Mutations in a nanobody designed against Modifier of suppressor tRNAs

The site on the target, Modifier of suppressor tRNAs, posed a problem of mixed chemistry. Its strands and connecting loops carried lysines and glutamates among histidines, threonines and hydrophobic residues, so a binder had to accommodate both signs of charge as well as nonpolar surface. All structures and binding effects described here were computed, and none was measured.

Target sequence: MKNSITQDQFEDIQFDPSLVVVQKEHTHGKEWHITTLYVFDKVGDKTAVAIYEREITAQGTTYSKVK

Starting nanobody (VHH) sequence: QLQLVESGGGLVQPGGSLRLSCEASGFTSDILYMGWYRQAPGKQRELVAFIGSLGGTLYADSVKGRFTISRDNAKNTVYLQMNSLRPEDTAIYYCATLVREGDSVEGFKEYWGKGTPVTVSS

This is the structural model for those sequences.
Amino acid sequence: MKNSITQDQFEDIQFDPSLVVVQKEHTHGKEWHITTLYVFDKVGDKTAVAIYEREITAQGTTYSKVK
Amino acid sequence: QLQLVESGGGLVQPGGSLRLSCEASGFTSDILYMGWYRQAPGKQRELVAFIGSLGGTLYADSVKGRFTISRDNAKNTVYLQMNSLRPEDTAIYYCATLVREGDSVEGFKEYWGKGTPVTVSS
């Protein structure tokens, strides 16, 4: 279940040096772009404990907490 | 397992309309996008339209103003309304989706339907 979050909340996760975060990108053309942040308890873990998304479209940008 | 089933294709005269449907069964709520691609004989498969999980849309230039993609989240179904059809729209139309399966960074999977043929001819 996805919950809306703010840009600041997303960026707090994205740039927090104390977190183990892996960032993945998906795109279609120049107009659609998803950035996914996978947060882990520790380096080497394979299952994320939290997941966040930024979706960029021609109609705007949205941010959500996936897990 | 996840399955995509297209329907609504057929034979139509130039200037006519068709509505394609793509129903997703076995899907979770983690669909990142659903979209339509088409392939005519002897040509490369091309994106027609797609819709992201939050409603953002993208259209190929060749169909802008004539085709409309929409989604019914309650039914996990995406639609392609095709108006003012032209002979060059003749192709097999495929539904495709990108899904996040699980909580691993490698859990993105692309699923494709078997396609529904559309013929625009007098």

Residues were numbered sequentially along each chain, without an antibody numbering scheme. Each round made one mutation in the best design so far, within the binder's complementarity-determining regions (CDRs).

1. L58E, in CDR2, gave a large predicted gain and was carried forward. The starting design could not be placed reliably on the target, so Leu58 had no contacts to compare. Glu58 lay against target Gly29 and Lys30 and hydrogen-bonded to the backbone of Lys30 and Glu31. A carboxylate suits the exposed backbone amides of a loop, which probably outweighed repulsion from the nearby side chain of target Glu31.

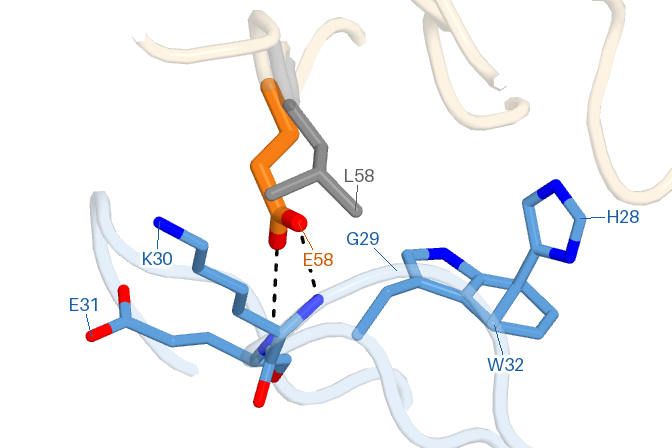
L58E near target His28, Gly29, Lys30, Glu31 and Trp32, with the old side chain in gray, the new one in orange and target residues in blue. Dashes in these pictures mark polar contacts in a single prediction; only those that persist from model to model count as bonds in the text.

2. L98E, in CDR3, was predicted to bind far worse and was discarded. Leu98 had rested against target His26. Glutamate kept that contact and added a hydrogen bond, so lost contacts did not explain the result. The cost of partly removing a charge from water may have exceeded the value of the new bond.

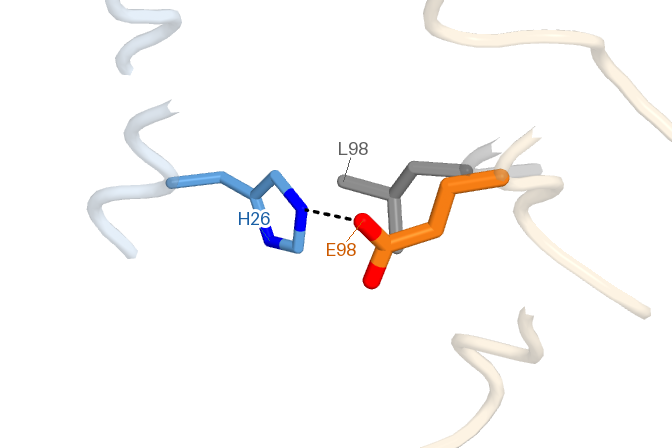
L98E beside target His26.

3. Y33L, in CDR1, left predicted binding about the same, and tyrosine was retained. Leucine still touched target His28 and Trp32 but lacked the tyrosine's hydrogen bond to His28. Elsewhere, binder Leu98 replaced Leu32 against target Trp32, and some other contacts lapsed. Covering the target's rings seemed to matter more here than the hydroxyl group did.

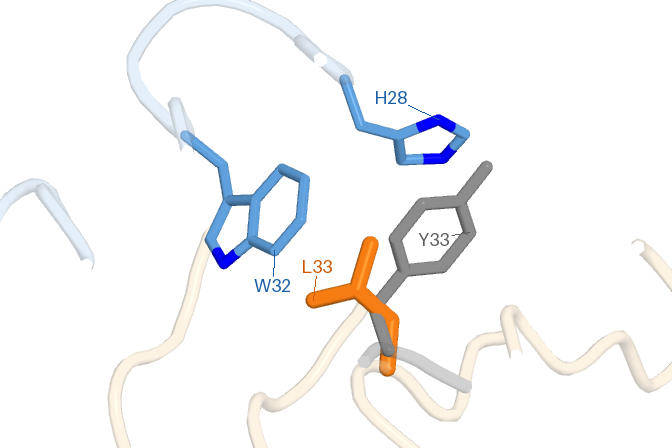
Y33L with target His28 and Trp32.

4. F50W, in CDR2, had a negative predicted effect and was not kept. Phe50 had fitted against target His28, Gly29 and Trp32, whereas tryptophan met only His28 and Trp32. The larger ring may have been unable to settle as closely where the target strand turned into the loop.

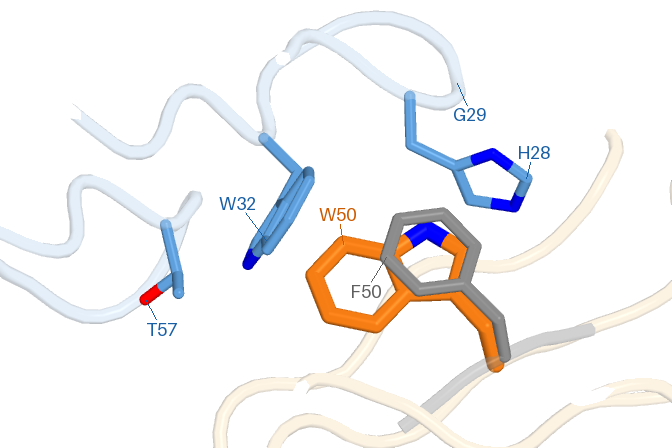
F50W near target His28, Gly29, Trp32 and Thr57.

5. V105P, in CDR3, was predicted to bind better and became part of the best design so far. Valine and proline contacted the same target residues, Val22, Lys24, Tyr38 and Phe40, so the contacts did not account for the gain. Proline restricts the backbone and may have steadied CDR3 over this largely nonpolar patch.

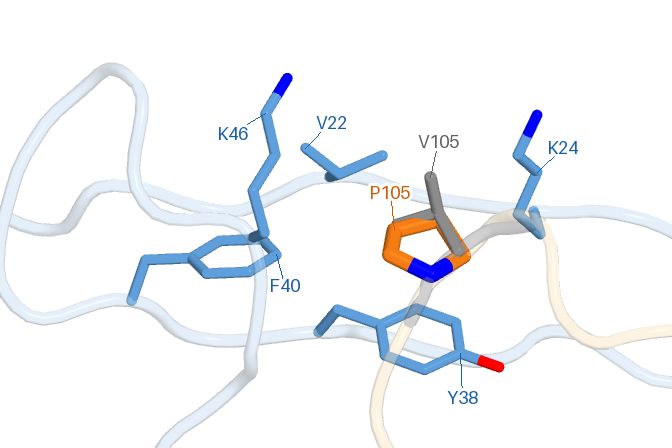
V105P among target Val22, Lys24, Tyr38 and Phe40.

6. F108M, in CDR3, brought a predicted loss and was set aside. Phe108 had spanned target Lys24, His26 and Tyr38, but methionine reached only His26. Binder Arg100 gained contacts with target Tyr38 and Ile51, which did not make up the difference. A broad, rigid ring probably covered these strands better than a flexible chain.

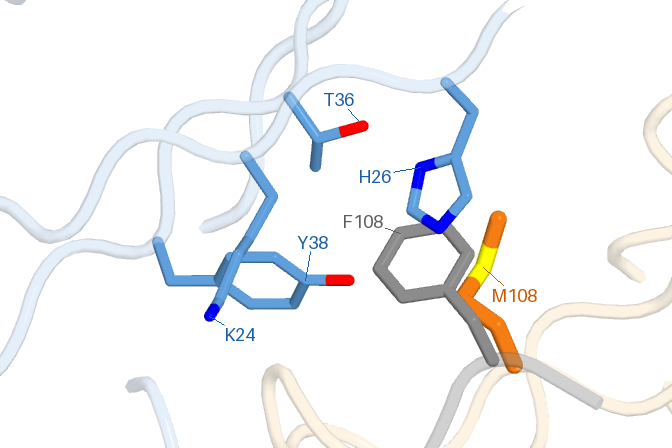
F108M with target Lys24, His26, Thr36 and Tyr38.

7. For E58M, in CDR2, the predicted effect was strongly negative, and glutamate stayed. In the best design so far, Glu58 hydrogen-bonded to the backbone of target Lys30, Glu31 and Trp32. Methionine touched target His28, Gly29 and Glu31 without those bonds, and binder Leu32, Phe50 and Ser53 also lost contacts. This suggested that the carboxylate helped to seat neighboring parts of the binder.

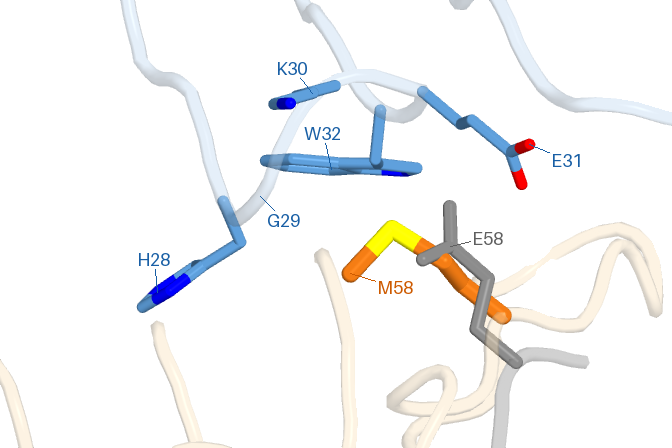
E58M beside the target segment from His28 to Trp32.

8. E58L, which restored the starting CDR2 residue, produced a large predicted loss and was rejected. Leucine touched only target Glu31 and made none of the glutamate's bonds to the backbone. Binder Leu32, Phe50 and Ser53 lost the same contacts as with methionine. New hydrogen bonds from binder Ser53 and Thr57 to target Lys2 and Gln59, respectively, did not compensate.

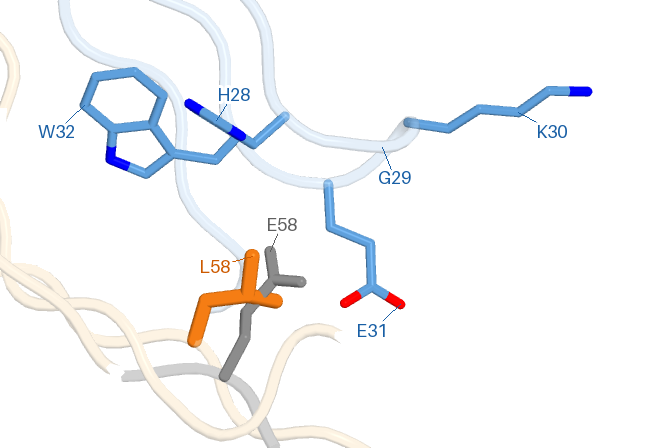
E58L with target His28, Gly29, Lys30, Glu31 and Trp32.

9. With S53E, in CDR2, the design was predicted to bind worse, so serine remained. Binder Ser53 had hydrogen-bonded to target Glu55. The new glutamate instead formed a salt bridge with target Lys2, but also came close to target Glu53. Repulsion and the lost hydrogen bond probably cost more than the salt bridge supplied.

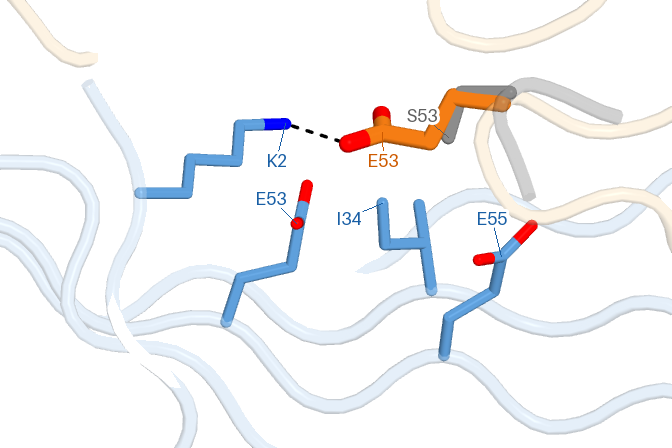
Binder mutation S53E near target Lys2, Ile34, Glu53 and Glu55.

10. L54N, in CDR2, yielded a large predicted gain and was carried forward. Leu54 had simply leaned on target Glu55 and Thr62. Asparagine preserved those contacts and hydrogen-bonded to Thr62 and to the backbone of Glu55, while its own backbone also bonded to Glu55. Binder Ser53 gained hydrogen bonds to target Lys2 and, through its backbone, Glu55. A short amide, able to both donate and accept, apparently matched these polar strands.

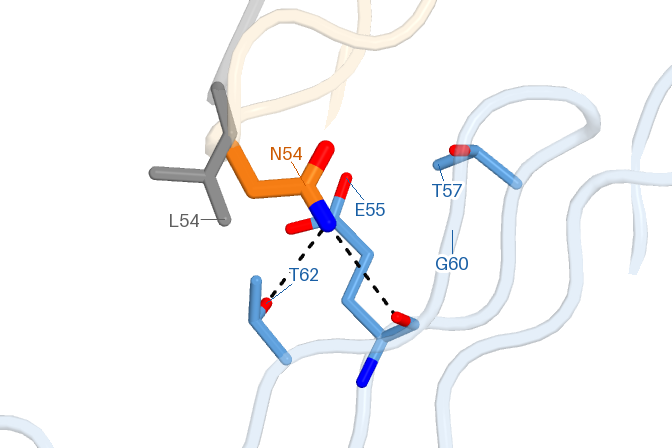
L54N with target Glu55, Thr57, Gly60 and Thr62.

11. E58P, in CDR2, was predicted to bind far worse and was dropped. Proline touched only target Trp32, and the hydrogen bonds to the target backbone disappeared. Binder Leu32 and Phe50 lost contacts, and framework Asp61 lost its salt bridge with target Lys30. Like methionine and leucine, proline lacked a strong side-chain hydrogen-bond acceptor, the likeliest shared cause of these losses.

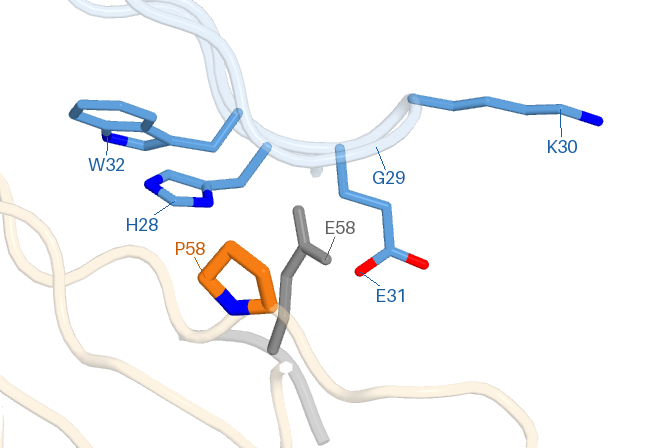
E58P alongside target residues His28 through Trp32.

12. The predicted effect of L32F, in CDR1, was negative, and leucine was kept. Phenylalanine maintained the leucine's contacts with target Trp32 and Ile34 and also reached His26. However, binder Phe108 lost touch with target Lys24 and Thr36, while binder Arg100 picked up target Tyr38 and Ile51. The added bulk may have disturbed the placement of CDR3.

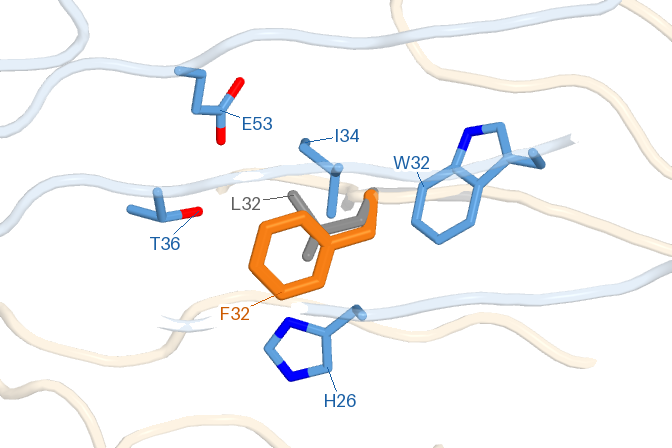
L32F among target His26, Trp32, Ile34 and Thr36.

13. N54W, in CDR2, led to a predicted loss and was not adopted. Tryptophan lay against target Lys2, Thr62 and Ser64, and its backbone still bonded to target Glu55. The asparagine's hydrogen bonds to Thr62 and the Glu55 backbone were gone, and a larger surface seemed a poor substitute for them.

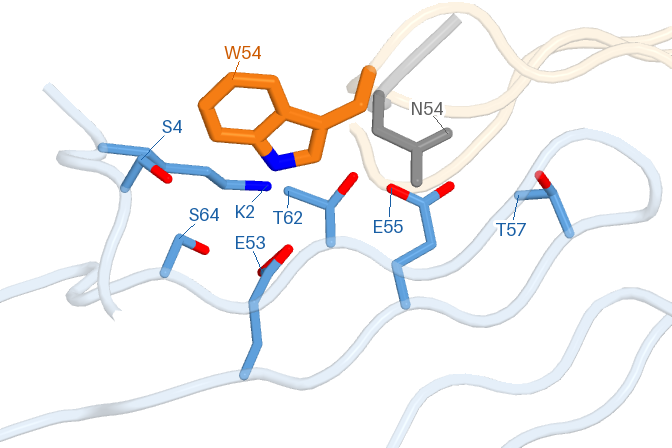
N54W near target Lys2, Glu55, Thr62 and Ser64.

14. D30G, in CDR1, had an essentially neutral predicted effect, and aspartate was retained. Asp30 had formed a salt bridge with target Lys2 while lying near target Glu53. Glycine made no lasting contact, and binder Arg100 lost its hydrogen bond to target Thr36 but also its proximity to Lys2. The attractions and repulsions that were removed may have roughly cancelled.

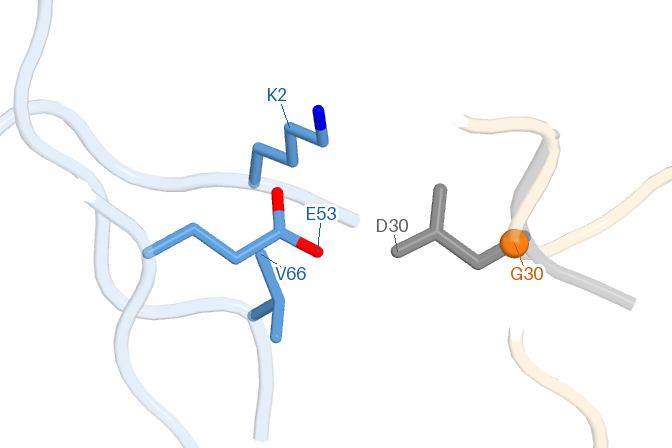
D30G with target Lys2, Glu53 and Val66.

15. R100Y, in CDR3, caused a large predicted loss and was discarded. Arg100 had touched and hydrogen-bonded to target Thr36 and formed a salt bridge with target Glu53, despite lying near Lys2. Tyrosine kept the Thr36 interactions and reached target Val66, but could not pair with Glu53. Binder Asp30 and Leu32 also lost contacts. The missing positive charge was the most plausible cause.

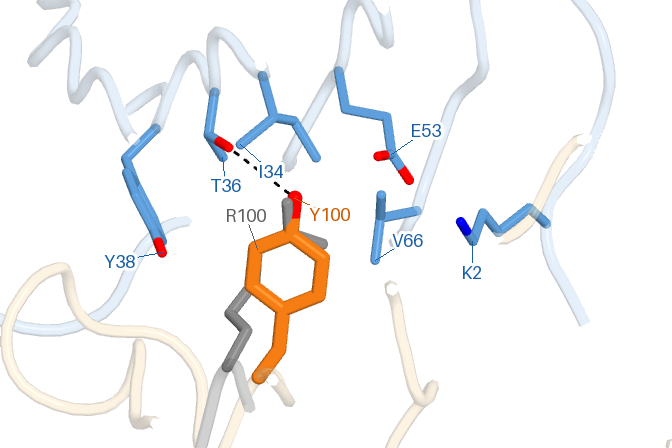
R100Y near target Lys2, Thr36, Glu53 and Val66.

16. R100D, at the same CDR3 position, had a strongly negative predicted effect, so arginine stayed. Aspartate touched and hydrogen-bonded to target Tyr38 in place of Thr36, and the salt bridge with target Glu53 gave way to a like-charge approach. Binder Glu58, Pro105 and Phe108 also lost contacts. As with tyrosine, a hydrogen bond apparently could not stand in for the charge pair.

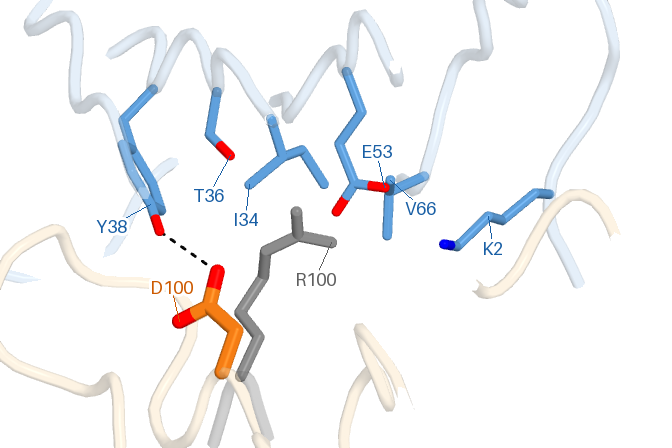
R100D with target Lys2, Thr36, Tyr38 and Glu53.

17. F50N, in CDR2, was predicted to bind worse and was set aside. Where Phe50 had covered target His28, Gly29 and Trp32, asparagine only grazed His28 and Gly29. Binder Tyr33 and Tyr37 lost interactions with His28, and binder Asn54 lost its bond to the backbone of target Glu55. Taken with the tryptophan result, this suggested a preference for a ring of phenylalanine's size.

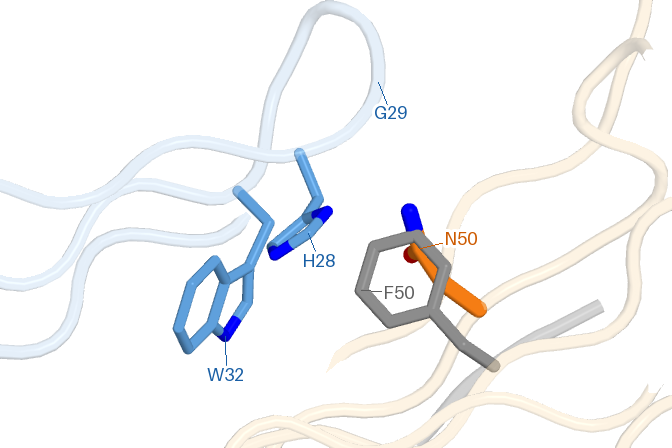
F50N beside target His28, Gly29 and Trp32.

18. N54R, in CDR2, resulted in a predicted loss and was rejected. Arginine touched target Glu55 without forming a salt bridge, and it hydrogen-bonded to target Ser4 and Ser64 instead of Glu55 and Thr62. Polarity alone therefore seemed insufficient, as the long side chain probably overshot the partners that asparagine had reached.

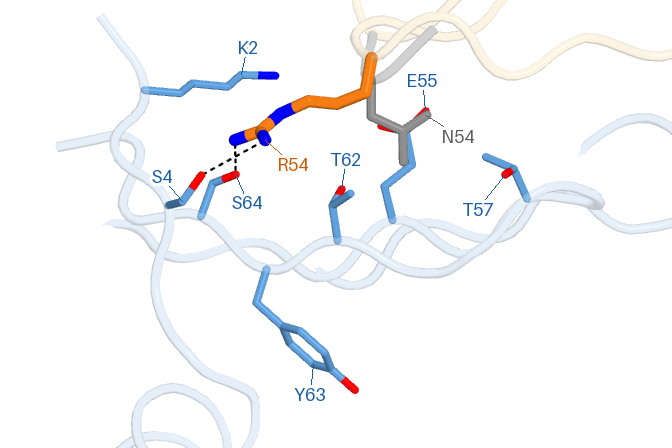
N54R near target Ser4, Glu55, Thr62 and Ser64.

The best design overall carried L58E, V105P and L54N. It was predicted to bind far better than the starting nanobody, and its interface was modelled with confidence.

Final sequence: QLQLVESGGGLVQPGGSLRLSCEASGFTSDILYMGWYRQAPGKQRELVAFIGSNGGTEYADSVKGRFTISRDNAKNTVYLQMNSLRPEDTAIYYCATLVREGDSPEGFKEYWGKGTPVTVSS

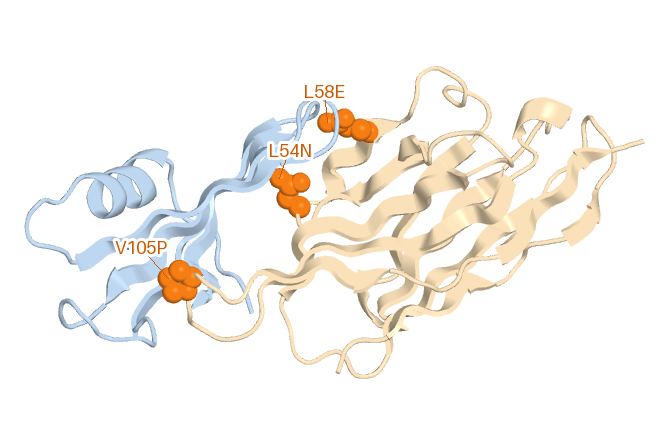
The final complex, with the target in pale blue, the binder in pale orange and the side chains changed by L54N, L58E and V105P as orange spheres.

The predictions favored a binder with closely matched polar side chains at positions 58, 54 and 100. Glutamate at 58 gripped the target backbone from Lys30 to Trp32. Asparagine at 54, beside a small serine at 53, hydrogen-bonded to target Glu55 and Thr62. Arginine at 100 supplied a positive partner for target Glu53.

Around these anchors, the predictions favored nonpolar side chains of fitting size: binder Phe50 over target His28, Gly29 and Trp32, Leu32 against target Trp32 and Ile34, Leu98 against target His26, and Pro105 and Phe108 on the patch around target Lys24 and Tyr38. Binder position 33 tolerated leucine, and position 30 tolerated glycine. Binder Tyr37, Asp61 and Asp103 engaged target His28, Lys30 and Lys67, respectively, but their importance was not tested.

The predictions argued against nonpolar residues at binder position 58, loss of the positive charge at 100, glutamate at 53 or 98, extra bulk at 32, 50 or 54, and loss of the ring at 50 or 108. An added hydrogen bond or salt bridge did not by itself ensure a predicted gain, which appeared to depend on the side chain's length, charge and shape also suiting its surroundings.